# Mutating a nanobody against the HTH OST-type domain of bovine Tudor domain-containing protein 7

Target sequence: MPGDFKEKVAELLVKYSSGLWASALPKTFEDMYKVKLPEDALKNLDLLSDVCTVDYISGNPQKAILYAKL

Starting nanobody: DVQLVESGGGLVQPGGSLRLSCAASGFTVSDATMSWFRQAPGKEREFIGAILRITGGTYYADSEKGRFTISRDNSKNTLYLQMNSLRPEDTAVYYCAALLRLRSGGLSFKLYWGQGTLVTVSS

A model of the two together, with the target as the first chain:
Amino acid sequence: MPGDFKEKVAELLVKYSSGLWASALPKTFEDMYKVKLPEDALKNLDLLSDVCTVDYISGNPQKAILYAKL
Amino acid sequence: DVQLVESGGGLVQPGGSLRLSCAASGFTVSDATMSWFRQAPGKEREFIGAILRITGGTYYADSEKGRFTISRDNSKNTLYLQMNSLRPEDTAVYYCAALLRLRSGGLSFKLYWGQGTLVTVSS
Repeated sequence: MPGDFKEKVAELLVKYSSGLWASALPKTFEDMYKVKLPEDALKNLDLLSDVCTVDYISGNPQKAILYAKL
Repeated sequence: DVQLVESGGGLVQPGGSLRLSCAASGFTVSDATMSWFRQAPGKEREFIGAILRITGGTYYADSEKGRFTISRDNSKNTLYLQMNSLRPEDTAVYYCAALLRLRSGGLSFKLYWGQGTLVTVSS
């Protein structure tokens, strides 16, 4: 199973230490690693709890910014 | 203890070159994603590029225009940043950083930072 997809997200967020929109994660991940982000990560960002903090924008629960837990 | 020590900064004229070094201890550089950042006065810290642990390849910020090259020497446990064609806007404190897994079997990661080395580009 792709246990390394979480490590790849941790690596990717080194570049985006000021935050990355969750909506940009699938394309950014695919551009960097040339494989698609697993769909479970897109459906439930809490699966990435070891490697990022999710910050929902006030007044819009459908928007999230991902930060490294660094 | 994990430690990163940058060196090689200094004063350089526009158009000049510098090579920065980042000596690592407490871990092996090939076991980490190694990266360079910089912070100019009054600005936020800016990603320059990295050597990715997973692929072994280099990855640069979208704004990078090919003047900087990241490399590492595993035998010396050292990361390098070769900077060419330097300009006054490259003046900044340059930091190396290491992304390390905190424990065997766990998925927790931590980004460790060096103290920084000052590069000043001025005529």

The site centred on the target helix bearing Glu7, Ala10, Glu11, Val14 and Lys15, with Met32 and Tyr33 alongside. The nanobody's CDR loops gathered around the glutamates, while its framework covered Val14 and Lys15.

All structures and binding changes were computed, and none was confirmed by measurement. Numbering is sequential along each chain and follows no antibody scheme. Each nanobody mutant was built on the baseline, meaning the best design so far.

## R53H + T55Q + Y59M

In CDR2, Arg53 formed a salt bridge with target Glu7, while Thr55 and Tyr59 rested against target Tyr33 and Met32, respectively. The predicted outcome against the baseline was a wash. His53 lost the bridge, but binder Arg101 took it up, perhaps compensating.

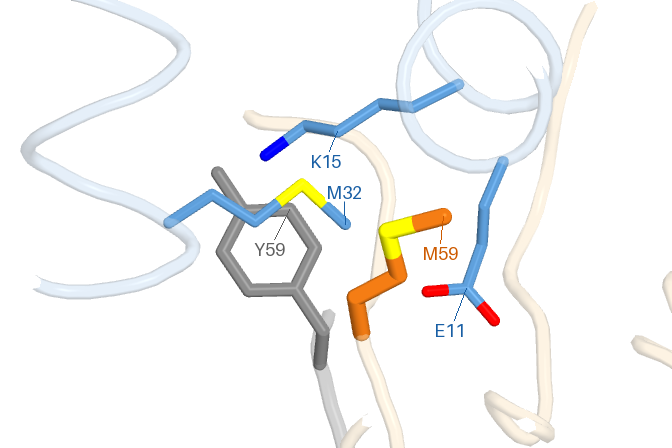
Y59M, with the old side chain gray, the new one orange, and target Glu11, Lys15 and Met32 blue. The close-ups each come from a single predicted structure, whose polar contacts are dashed; only those that persist from model to model count as bonds in the text.

## I54V + S104P + L107T

Ile54 of CDR2 touched target Glu7, Lys8 and Glu11. In CDR3, Ser104 had no steady partner and Leu107 met target Lys6. The mutations produced equivalent modelled binding. Val54 also reached target Tyr33 and Thr107 hydrogen-bonded to target Asp50, gains possibly offset by the loss of binder Asp62's salt bridge to target Lys15.

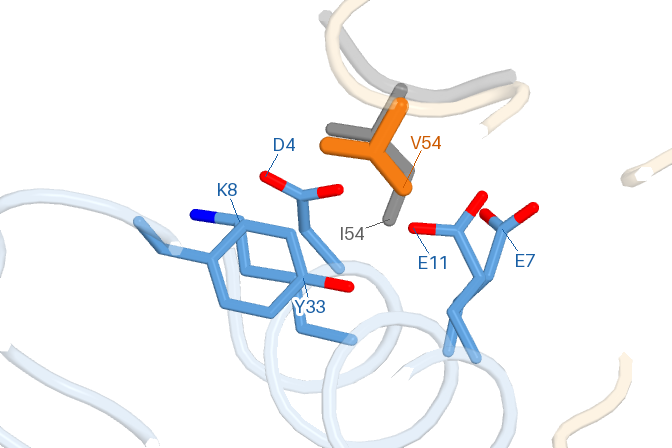
I54V beside target Glu7, Lys8, Glu11 and Tyr33.

## L99I + L107K + K110W

In CDR3, Leu99 lay against target Ala10, Glu11 and Val14, Leu107 met target Lys6, and Lys110 grazed target Leu70. According to the prediction, this mutant bound worse than the baseline. No reliable pose emerged to show which mutation was responsible.

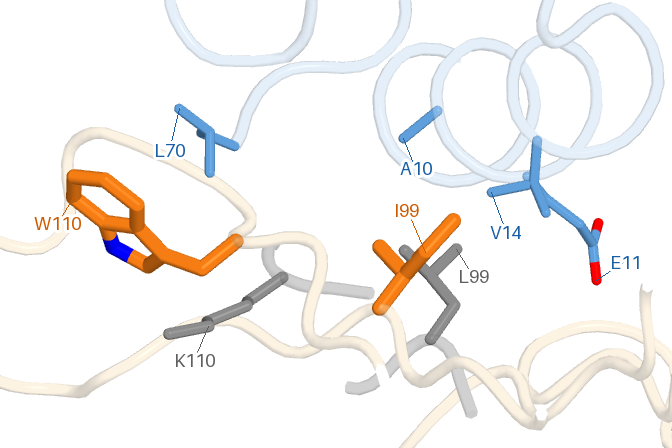
L99I and K110W with target Ala10, Glu11, Val14 and Leu70.

## L52R

Leu52 of CDR2 contacted target Glu11 and Met32. The computed outcome was essentially a tie. Arg52 formed a salt bridge with Glu11, but neighbouring binder residues Arg53 and Ile54 lost contacts, which may have cancelled the benefit.

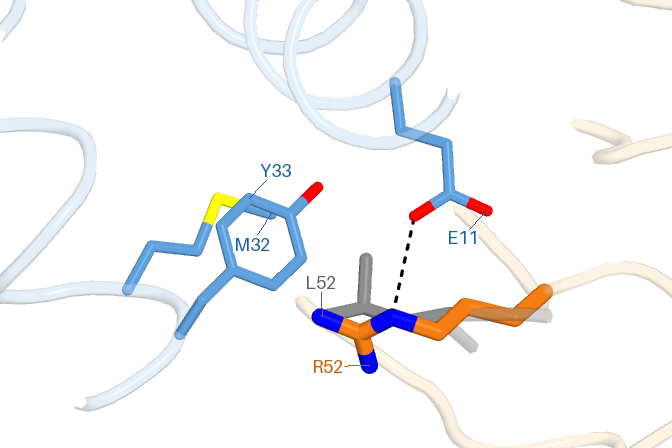
L52R near target Glu11, Met32 and Tyr33.

## T33R

Thr33 of CDR1 hydrogen-bonded to target Glu11. Arginine gave about the same predicted binding as the baseline. The pose was too uncertain to explain why.

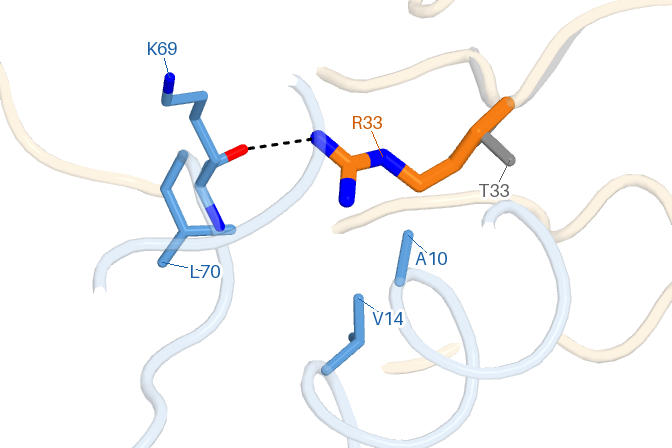
T33R with target Ala10, Val14, Lys69 and Leu70, the old binder superimposed on the new pose.

## I54H + L107Y + K110Y

Binder Ile54 sat against target Glu7, Lys8 and Glu11, while Leu107 and Lys110 bordered target Lys6 and Leu70. The mutant was predicted to bind much like the baseline. His54 hydrogen-bonded to both glutamates and Tyr110 met target Lys69, but binder Tyr59 and Asp62 lost contacts, suggesting an even trade.

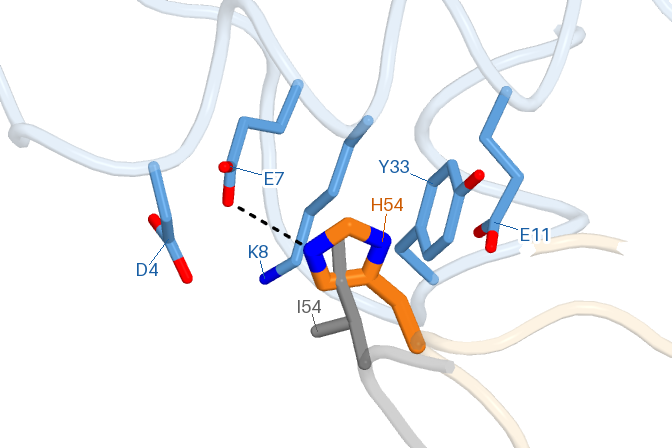
I54H among target Glu7, Lys8, Glu11 and Tyr33.

## I54Y

Binder Ile54, whose backbone also hydrogen-bonded to target Glu11, was changed alone. The predicted result was a loss. No dependable pose was found, but since mutants with valine or histidine had held level, tyrosine was plausibly too large.

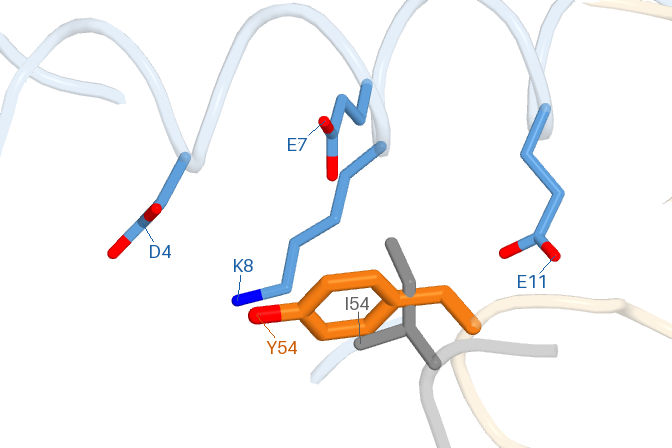
I54Y beside target Asp4, Glu7, Lys8 and Glu11.

## T33E + I54H + K110V

Binder Thr33 and Ile54 both engaged target Glu11, and Lys110 brushed target Leu70. The mutations left computed binding about unchanged. The pose shifted, however: Glu33 hydrogen-bonded to target Ser18, while His54 and Val110 lacked steady partners. Repulsion between Glu33 and Glu11 may have contributed.

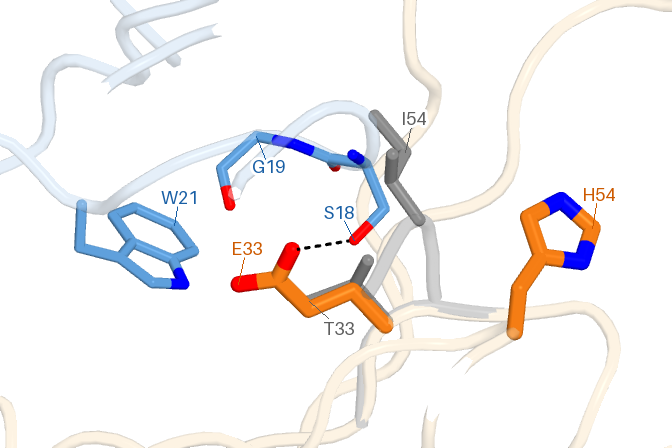
I54H and T33E with target Ser18, Gly19 and Trp21, the old binder superimposed on the new pose.

## I54V + L107T + S108R

Binder Ile54 lay on the central target helix, Leu107 met target Lys6, and Ser108 only skimmed target Asp50. According to the prediction, this mutant bound slightly better, and it replaced the starting design as the baseline. Val54 added target Tyr33, Thr107 kept Lys6, and Arg108 settled against Asp50. The earlier mutant with S104P in place of S108R had only tied, so a positive charge near Asp50 may have helped.

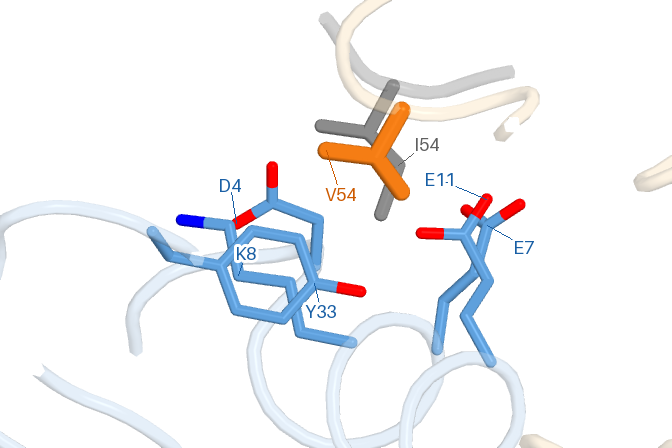
I54V with target Glu7, Lys8, Glu11 and Tyr33.

## S35V + L52K + V54F

Ser35 of CDR1 grazed target Val14, while Leu52 and Val54 both touched target Glu11. The computed outcome was a large loss. The pose was unreliable. Phenylalanine may have crowded position 54, as suspected for tyrosine, although its effect was not isolated.

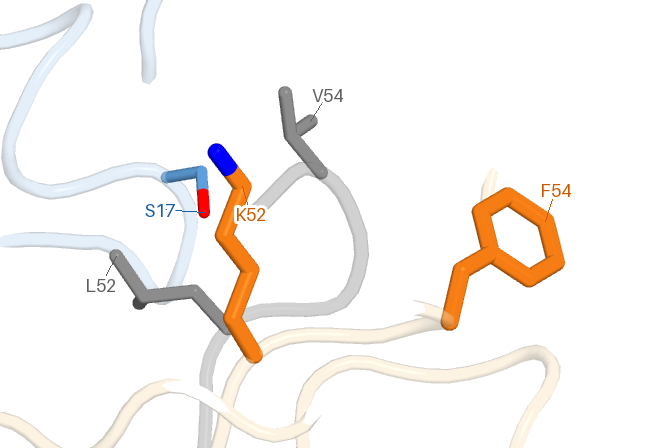
V54F and L52K with target Ser17, the old binder superimposed on the new pose.

## T33R + V54Y + Y59M

Binder Thr33 and Val54 held target Glu11, and Tyr59 hydrogen-bonded to the backbone of target Met32. Together the mutations produced far looser predicted binding. No contacts could be trusted, but tyrosine at 54, already unfavorable alone, was a likely contributor.

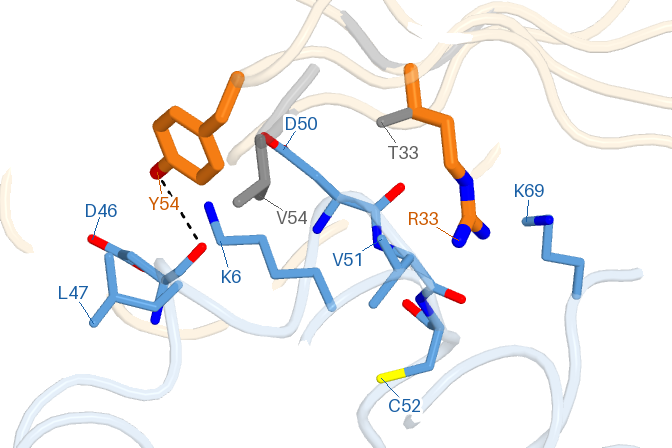
V54Y and T33R with target Lys6, Asp50, Val51 and Lys69, the old binder superimposed on the new pose.

## V29I + T33S + V54G

Val29 of CDR1 made no steady contact, whereas Thr33 and Val54 leaned on target Glu11. This mutant was predicted to bind far worse than the baseline. Its placement was uncertain, though trimming two side chains around Glu11 may have removed support, and glycine may have loosened CDR2.

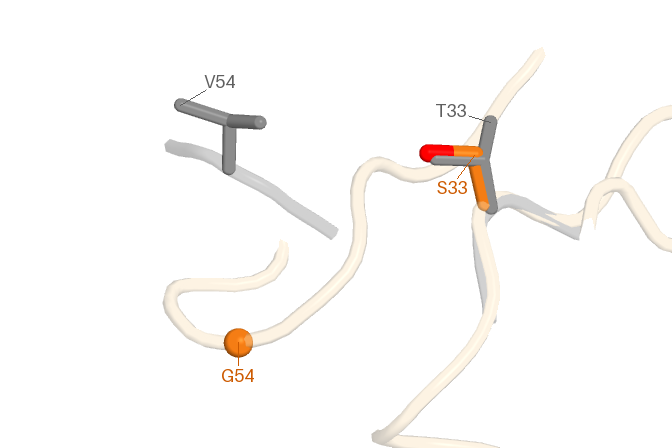
V54G and T33S, the old binder superimposed on the new pose.

## L52R + L100R + T107S

Binder Leu52 touched target Glu11 and Met32, Leu100 of CDR3 had no steady partner, and Thr107 met target Lys6. The predicted outcome was a large gain, and this mutant became the baseline. Arg52 formed a salt bridge with Glu11, Ser107 hydrogen-bonded to target Asp50, and Arg100 remained unengaged. Framework Tyr60 and Asp62 gained hydrogen bonds to target Lys15 and Tyr16, respectively. Because L52R alone had tied in the starting design, the gain probably depended on its companions or the new background.

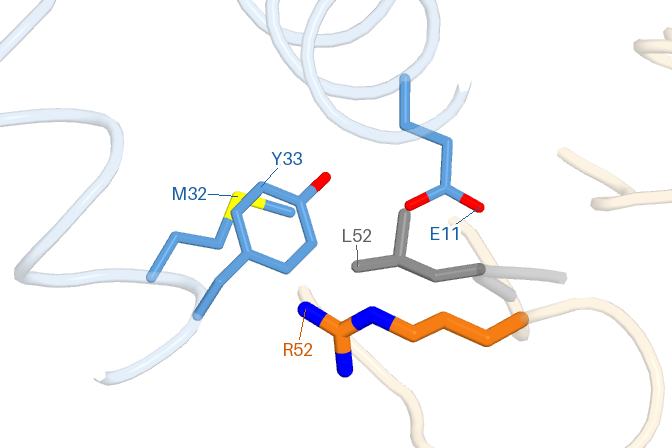
L52R with target Glu11, Met32 and Tyr33.

## S35N

Binder Ser35 lay at the edge of target Val14. Asparagine produced slightly tighter modelled binding and was kept. It too only grazed Val14, so the contacts did not explain the gain.

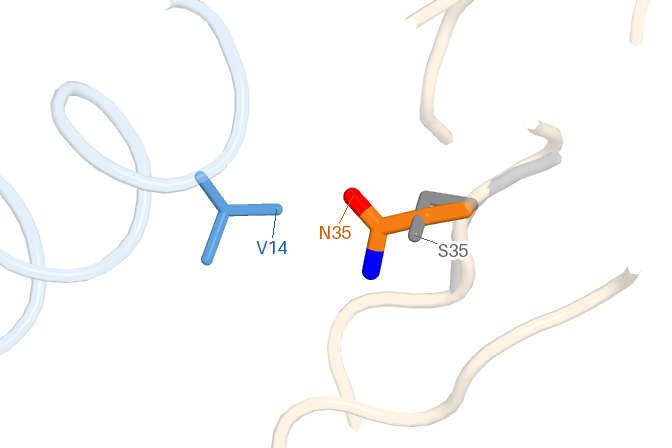
S35N beside target Val14.

## The resulting design

The best design carried S35N + L52R + I54V + L100R + L107S + S108R and was predicted to bind far better than the start, with a confidently modelled interface.

Final nanobody: DVQLVESGGGLVQPGGSLRLSCAASGFTVSDATMNWFRQAPGKEREFIGAIRRVTGGTYYADSEKGRFTISRDNSKNTLYLQMNSLRPEDTAVYYCAALRRLRSGGSRFKLYWGQGTLVTVSS

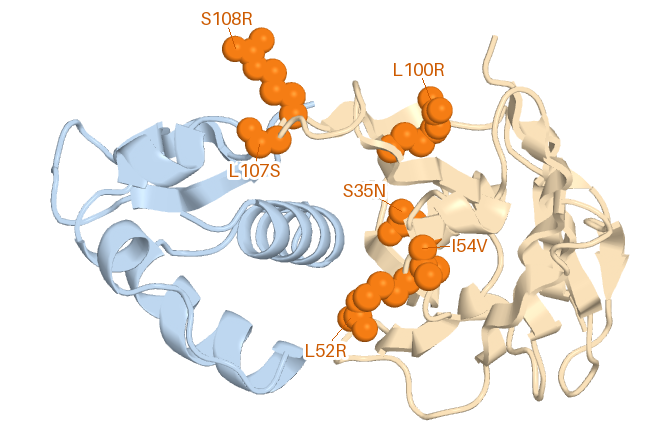
The final complex, with the target pale blue, the binder pale orange and the mutated side chains as orange spheres.

The predictions favored a hydrophobic centre with polar partners around it. Binder Phe37, Leu99, Phe109 and Leu111 covered the target patch of Ala10, Val14, Val51 and Leu70. The target's acidic residues took arginines and small hydroxyl side chains: Thr33 and Arg52 at Glu11, Arg53 and Arg101 at Glu7, and Ser107 and Arg108 at Asp50. Binder Phe47, Tyr59, the Tyr60 backbone and acidic Asp62 held target Lys15.

At binder position 54, the predictions favored a modest side chain such as valine and disfavored tyrosine. Phenylalanine and glycine there also looked best avoided, although each was tried only alongside other mutations.